# Designing a minibinder against carbon monoxide dehydrogenase

The target was a protein annotated as carbon monoxide dehydrogenase, possibly a single domain of it. Its site was a broad, largely nonpolar surface formed by strands, helices and loops, approached by a 69-residue binder with two helices.

Target: MNMSGEERIAADRDAVWRGLNDADILKRCIPGCQSLELISPTELAAVVKIKIGPVSASFNGTVVLSNLNPPASYTISGEGKGGIAGFAKGGADVTLLDEGAETVLRYDVKAEIGGKLAQLGSRLVDSTARKLAQQFFADFNLAVSGEAEAAS

Starting binder: SSRLLEIFFRLSQRFIERVVKEVRKELKKNGDGDGDDEEEEEILRSVIFPFGFIRLLFSIIFFFASSSQ

Co-folded model of the target and the binder:
Amino acid sequence: MNMSGEERIAADRDAVWRGLNDADILKRCIPGCQSLELISPTELAAVVKIKIGPVSASFNGTVVLSNLNPPASYTISGEGKGGIAGFAKGGADVTLLDEGAETVLRYDVKAEIGGKLAQLGSRLVDSTARKLAQQFFADFNLAVSGEAEAAS
Amino acid sequence: SSRLLEIFFRLSQRFIERVVKEVRKELKKNGDGDGDDEEEEEILRSVIFPFGFIRLLFSIIFFFASSSQ
């Protein structure tokens, strides 16, 4: 699964970079986050639950920040398992482009997913999920751009 | 700002709901006897599970951006 995009942020690059150290606040802001613990300054252990009606699934794993090049770039990587539901691993390369009073955040997310979804063998289910993920990012970028344009 | 995280959460939740709905349709077409709720639920959990990881990654990315406001 591969997802890329850009977000324009109404803050200078140094201000955006300084947000990396607010892990305690991060827990409160992650939807479905059941626990988030600092293992080290660059390692987090997390449990995130998603509930869809009566069905729920949890991701249990770790996230590591690496390749820190302040204030310009960093890498997020993570992995975890959901028992027989499967595994996920991957990360994101994040770049902050300096545009004066604004910053452009570029991200390139790559994730590997195993378990029953990969075993379903249905190209239609996999193709549908990928298409919907691309539509999600297009819709999200449009919604954020509409708000940013109204604010500026 | 926290608005980016809220927008992302709402859109990702709606997206995941749509994926679950489409997968349920596919399971019913392929299996006449979907009376085994436990087996269907495990397949649905397998579909939902990777989005927990994706939600975590993007929450960190967008939190980093929003906390700078």

All structures and effects were computed by comparing modelled interfaces, and none was measured. Each mutant was made from the parent, the best design up to that point. Substituted residues belong to the binder, and the residues they contact belong to the target.

## 1. p.Glu42Met/p.Gln69Glu

Glu42, in the second helix, formed a salt bridge with target Lys116, while terminal Gln69 grazed Ala10. Upon substitution, the complex was predicted to form more readily, and this mutant became the parent. Met42 lay against target Ile84 and Leu117, and Glu69 made no lasting contact. Nonpolar packing may have outweighed the salt bridge, although neither change was tested alone.

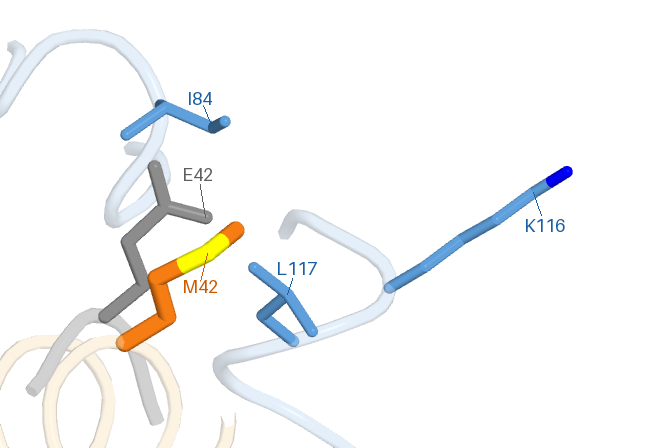
Close-up of p.Glu42Met, with the old side chain gray, the new one orange, and target Ile84, Lys116 and Leu117 blue. Here and below, any dashes link polar atoms that lie close in one sampled model; only those that persist from model to model count as bonds in the text.

## 2. p.Leu44Tyr/p.Ser67Trp

Leu44, in the second helix, rested on target Val55, and Ser67, in the tail, brushed Ala15 and Gly19. These substitutions greatly weakened predicted binding. The mutant could not be placed reliably, and either larger ring may have lacked room.

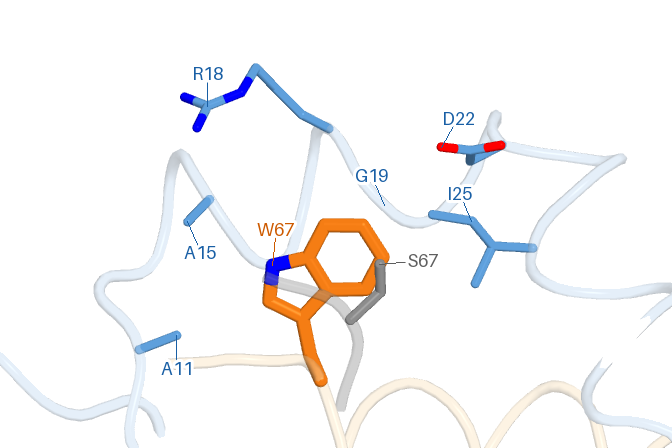
p.Ser67Trp near target Ala15, Arg18 and Gly19.

## 3. p.Phe9Tyr/p.Ser46Val/p.Phe53Glu/p.Arg55Gln

First-helix Phe9 touched target Cys29, Ile30 and Pro31. In the second helix, Ser46 met Leu117 and Ala118, Phe53 covered a strand patch including Phe59, Gly78 and Ala88, and Arg55 touched Ile50. The combination weakened the modelled interaction severely. No dependable pose emerged. Burying a glutamate at 53 was a plausible cause, but the other changes could have contributed.

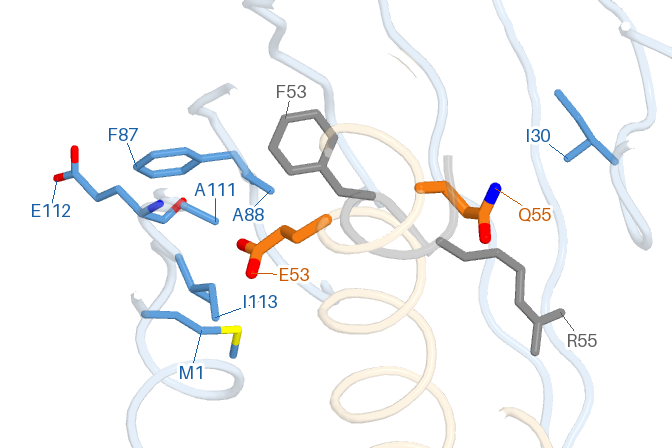
p.Phe53Glu/p.Arg55Gln, laid onto the parent's pose, with target Ile30, Ala88 and Ala111.

## 4. p.Phe62Tyr/p.Ser68Leu

Phe62, late in the second helix, contacted target Glu7, Leu105, Tyr107 and Phe140, while Ser68 skimmed Ala15. Set against the parent, this mutant was a roughly equivalent predicted binder and was not retained. Tyr62 hydrogen-bonded to Glu7 and Tyr107, and Leu68 reached Ala15 and Val16. Losing the Leu105 and Phe140 contacts may have offset these gains.

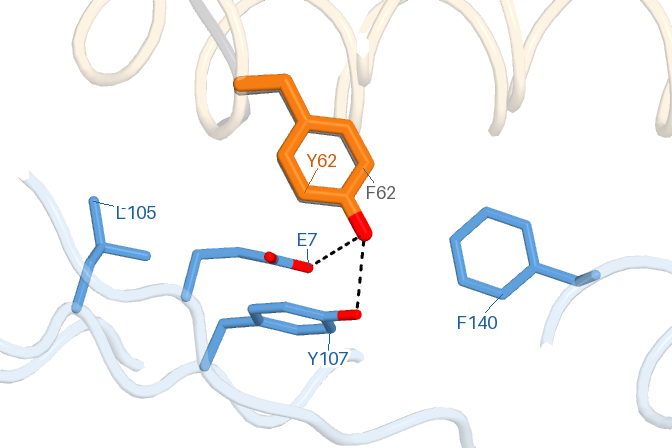
p.Phe62Tyr with target Glu7, Leu105, Tyr107 and Phe140.

## 5. p.Ile7Pro/p.Glu41Asp

First-helix Ile7 sat against target Phe140, Ala143 and Glu147, and second-helix Glu41 grazed Val55. With both replaced, the modelled complex formed less readily. Asp41 kept its faint contact, but Pro7 only brushed Glu147. Proline probably sacrificed nonpolar packing and, lacking a backbone amide hydrogen, may have disturbed the helix.

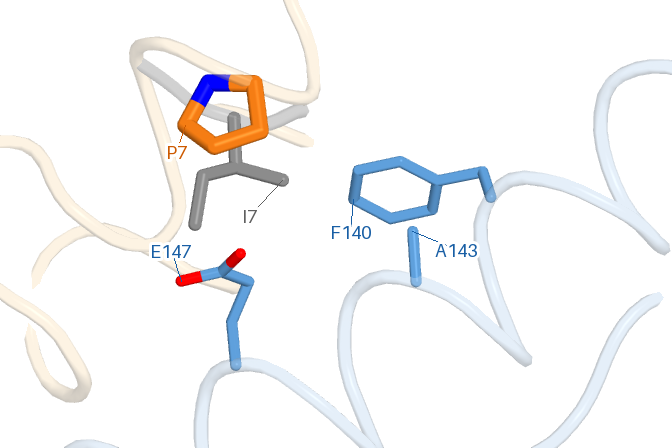
p.Ile7Pro with target Phe140, Ala143 and Glu147.

## 6. p.Glu26Asp/p.Ile48Gln

Glu26, in the first helix, touched target Leu124, while Ile48, in the second, nestled among Ile50, Ile52, Val55 and Ala57. The pair weakened predicted binding and left the pose uncertain. A polar amide likely suited that hydrocarbon cluster poorly, though the shorter acid at 26 could also have mattered.

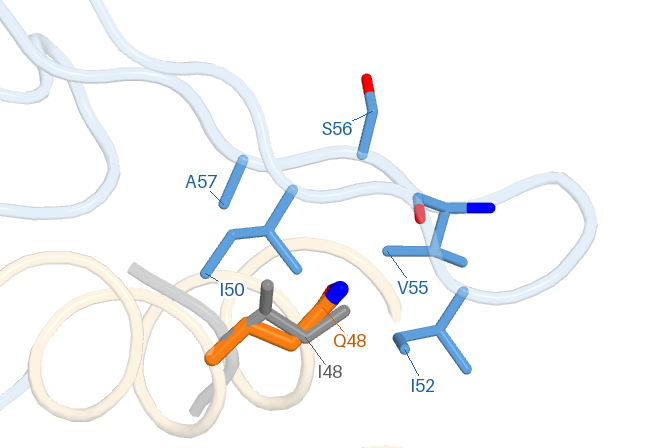
p.Ile48Gln with target Ile50, Ile52, Val55 and Ala57.

## 7. p.Phe63Tyr

Phe63, near the end of the second helix, lay against target Ile25, Leu26 and Cys29. The main finding was a stronger predicted interaction, so this mutant became the parent. Tyr63 kept those partners and added Leu20, while binder Arg55 gained a hydrogen bond to the target Pro31 backbone. The hydroxyl showed no hydrogen bond of its own, so a subtle repacking may have been responsible.

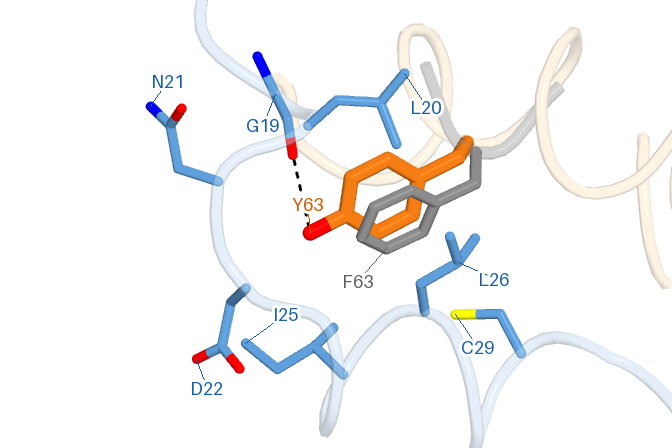
p.Phe63Tyr with target Leu20, Ile25, Leu26 and Cys29.

## 8. p.Leu57Phe

Leu57, midway along the second helix, rested on target Gly91. Compared with the parent, the mutant was a weaker predicted binder. Phe57 spread onto Val63, Ile76, Ser77 and Ala92, but binder Ile60 lost target Val63 and binder Ile61 lost target Tyr107. The ring apparently gained its contacts at its neighbours' expense.

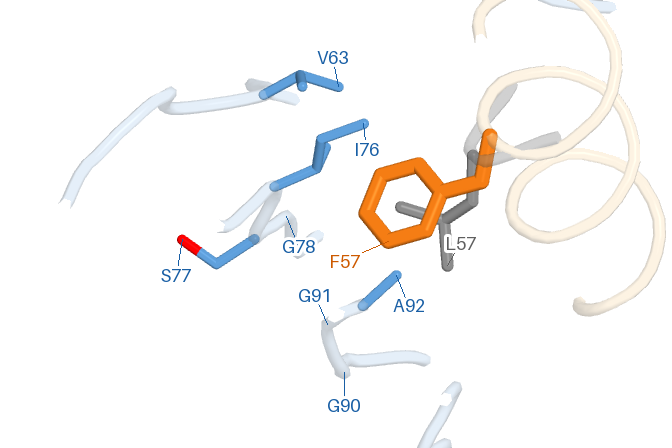
p.Leu57Phe with target Val63, Ile76, Gly91 and Ala92.

## 9. p.Ser46Phe

Ser46 touched target Ala85 and hydrogen-bonded to the backbone of Leu117 and Ala118. Upon this substitution, the complex was predicted to form far less readily, with no trustworthy pose. Phenylalanine removed the hydroxyl and probably crowded a tight space. Valine in mutant 3 had also been larger and nonpolar.

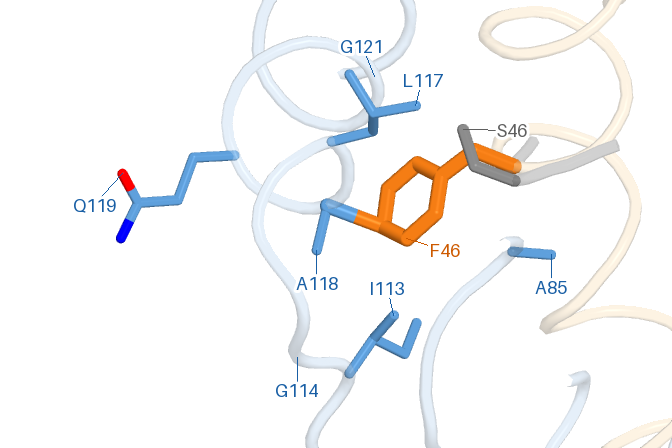
p.Ser46Phe with target Ala85, Leu117 and Ala118.

## 10. p.Leu4Asp/p.Phe51Tyr/p.Arg55Ala

Leu4, early in the first helix, contacted target Glu7 and Val144. Second-helix Phe51 grazed Ile50, while Arg55 touched Ile50 and bonded to the Pro31 backbone. Together the substitutions sharply weakened predicted binding, and the placement became unreliable. Repulsion between Asp4 and target Glu7, or loss of the arginine's hydrogen bond, could have contributed.

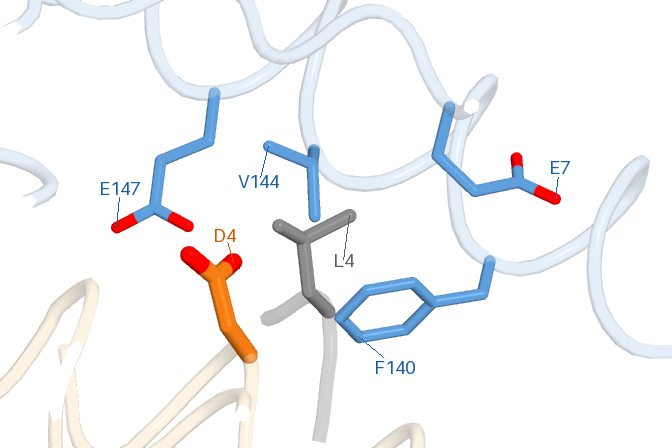
p.Leu4Asp with target Glu7, Phe140, Val144 and Glu147.

## 11. p.Ile48Glu/p.Phe49Glu

Ile48 occupied the target's nonpolar cluster around Ile52, and adjacent Phe49 lay across Phe59 and the stretch from Lys81 to Phe87. What stood out was a much weaker predicted interaction. No credible pose remained, probably because neighbouring charges would have had to shed water against largely nonpolar surfaces.

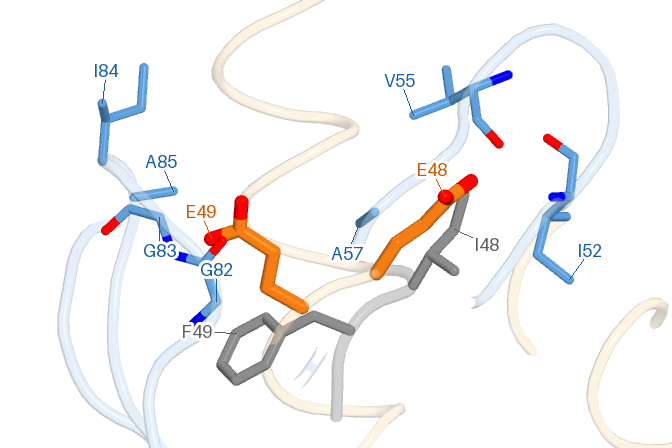
p.Ile48Glu/p.Phe49Glu with target Ile52, Val55, Gly82 and Ala85.

## 12. p.Phe53Ser

Phe53 covered target Phe59, Gly78, Ala88, Lys89, Gly90 and Ala111. Beside the parent, this mutant was a far weaker predicted binder and could not be positioned with confidence. Glycines and alanines leave room for a flat ring, which serine presumably could not fill. This single change suggested that losing the ring could also have explained mutant 3.

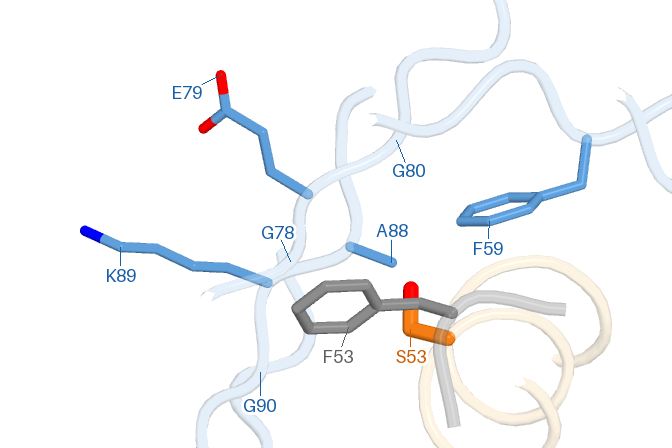
p.Phe53Ser with target Phe59, Gly78, Ala88 and Gly90.

## 13. p.Pro50Tyr/p.Leu56Phe/p.Phe62Leu/p.Phe64Arg

Along the second helix, Pro50 touched target Ile113, Leu56 met Ala46 and Val63, Phe62 met Tyr107 and Phe140, and Phe64 contacted Val16, Gly19, Leu20 and Tyr74. With these replaced, the modelled complex formed more readily, giving a new parent.

Tyr50 added target Met1 and Glu112 and hydrogen-bonded to the Ala111 backbone. Phe56 extended to Ile30, Val48, Phe59 and Gly61. Leu62 retained only faint contacts, and Arg64 rested on Leu65. Fuller packing at 50 and 56, perhaps aided by removing a mid-helix proline, may have outweighed the losses, but no substitution was isolated.

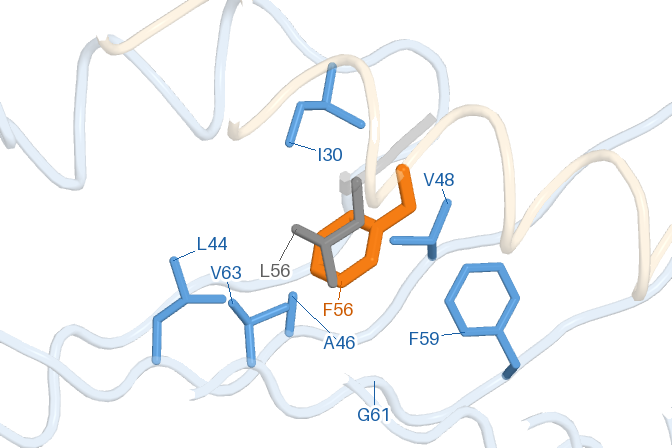
p.Leu56Phe with target Ile30, Ala46, Val48, Phe59 and Val63.

## 14. p.Glu6Arg/p.Phe9Leu/p.Glu69Gln

First-helix Glu6 had no lasting partner, Phe9 touched target Cys29, Ile30 and Pro31, and terminal Glu69 brushed Ala10 and Ala11. These substitutions strengthened predicted binding and were carried forward. Arg6 grazed Glu149, Leu9 kept only Pro31, and Gln69 had no stable contact. Binder Arg3 gained hydrogen bonds to the backbone of target Ala143 and Val144. The reduced negative charge may have suited this acidic target, but the direct contacts explained little.

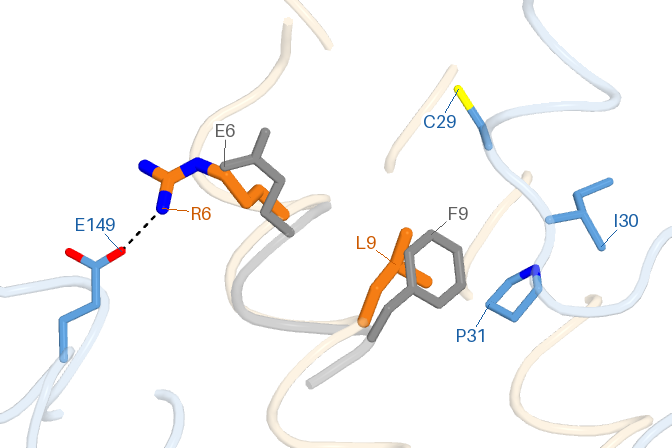
p.Glu6Arg/p.Phe9Leu with target Cys29, Ile30, Pro31 and Glu149.

## 15. p.Tyr63Phe

Tyr63 now lay against target Leu20, Leu26 and Cys29. The point to note was that reversion left the predicted interaction about the same, so the parent kept tyrosine. Phe63 retained Leu20 and Leu26 and picked up Asn21, Asp22 and Ile25. Tyrosine's advantage in mutant 7 therefore seemed to depend on the surrounding design.

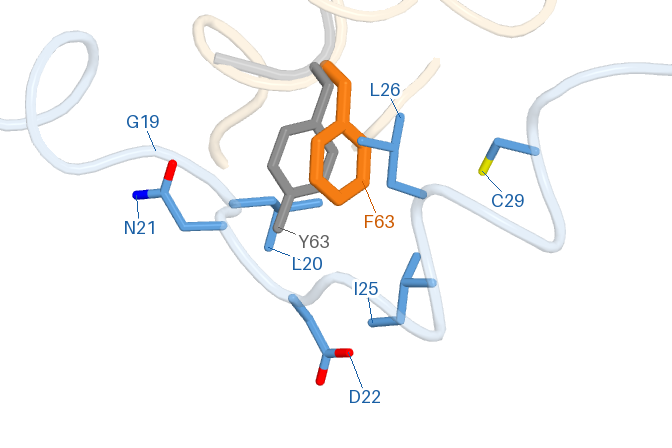
p.Tyr63Phe with target Leu20, Asp22, Ile25, Leu26 and Cys29.

## 16. p.Phe15Trp/p.Ile43Val/p.Phe49Ala

First-helix Phe15 contacted target Leu132, Ala133 and Phe136. Second-helix Ile43 touched Leu120, and Phe49 spanned Phe59, Ile113 and the glycine-rich stretch from Gly80 to Ala88. Relative to the parent, the mutant was a weaker predicted binder. Trp15 kept its partners and hydrogen-bonded to the Leu132 backbone, but Val43 and Ala49 made only glancing contacts. The vacated space at 49 was the likeliest cost.

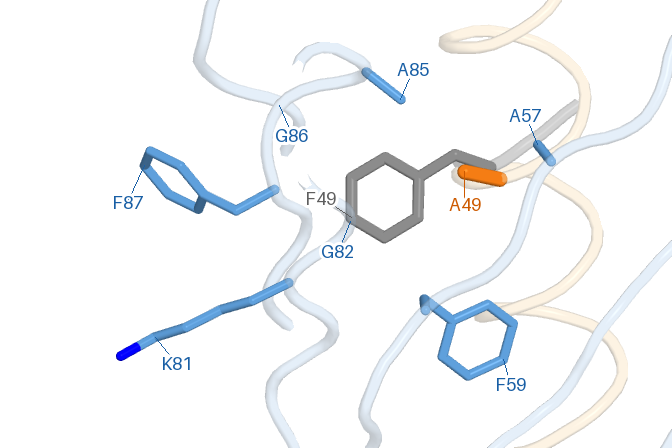
p.Phe49Ala with target Phe59, Gly82, Ala85 and Phe87.

## 17. p.Phe8Tyr/p.Phe49Val/p.Arg55Lys/p.Ser68Arg

First-helix Phe8 lay on target Phe136 and Phe140, Phe49 filled its broad pocket, Arg55 touched Pro31, and Ser68 had no steady partner. Upon substitution, the complex was predicted to form less readily. Tyr8 kept its contacts and Arg68 reached Leu20, but Lys55 only skimmed Pro31 and Val49 held only Gly82. Lost coverage at 49 was again a likely cause, although that position was never changed alone.

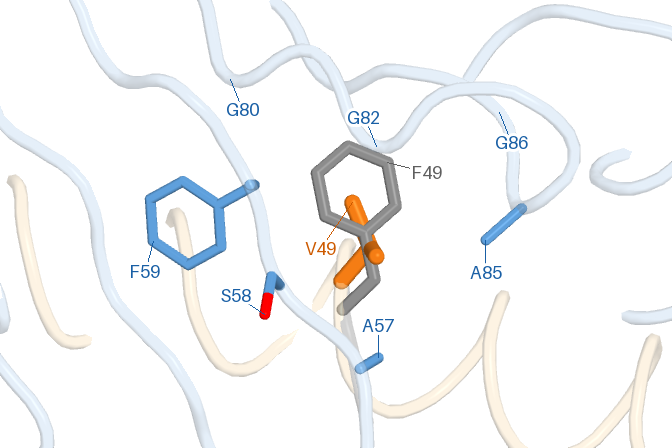
p.Phe49Val with target Phe59, Gly80, Gly82 and Ala85.

## What the predictions favored

The best design was mutant 14, a far stronger predicted binder than the start, with a confidently modelled interface. It carried p.Glu6Arg/p.Phe9Leu/p.Glu42Met/p.Pro50Tyr/p.Leu56Phe/p.Phe62Leu/p.Phe63Tyr/p.Phe64Arg.

Final binder: SSRLLRIFLRLSQRFIERVVKEVRKELKKNGDGDGDDEEEEMILRSVIFYFGFIRFLFSIILYRASSSQ

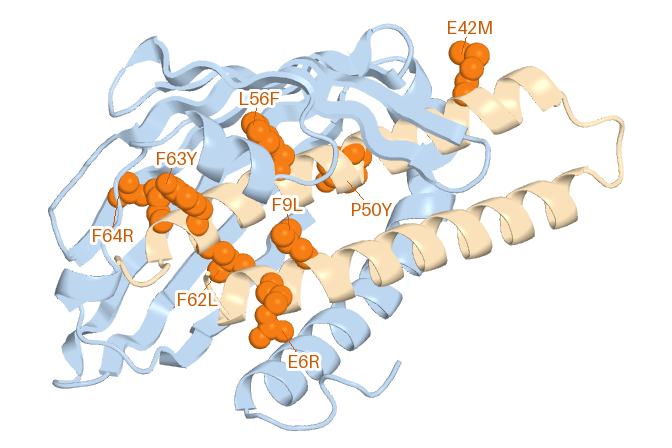
The final complex, with the target pale blue, the binder pale orange, and side chains differing from the start as orange spheres.

The predictions favored a nonpolar second helix seated against the target's strands. Single substitutions supported an aromatic ring at binder position 53, a small hydrogen-bonding serine at 46, and leucine over phenylalanine at 57. Position 63 accepted either tyrosine or phenylalanine in the final background.

Combined substitutions suggested, less firmly, phenylalanine at 49, isoleucine at 48, aromatic rings at 50 and 56, and methionine at 42. In the first helix, binder Leu4, Ile7, Phe8, Leu11 and Phe15 supplied nonpolar cover for the target helix bearing Phe136 and Phe140.

The models disfavored shrinking the rings at 49 and 53 or adding bulk at 46 and 57. Mutants with polar or acidic residues at 4, 48 or 49, proline at 7, or a replacement for Arg55 also fared worse, though always alongside other changes.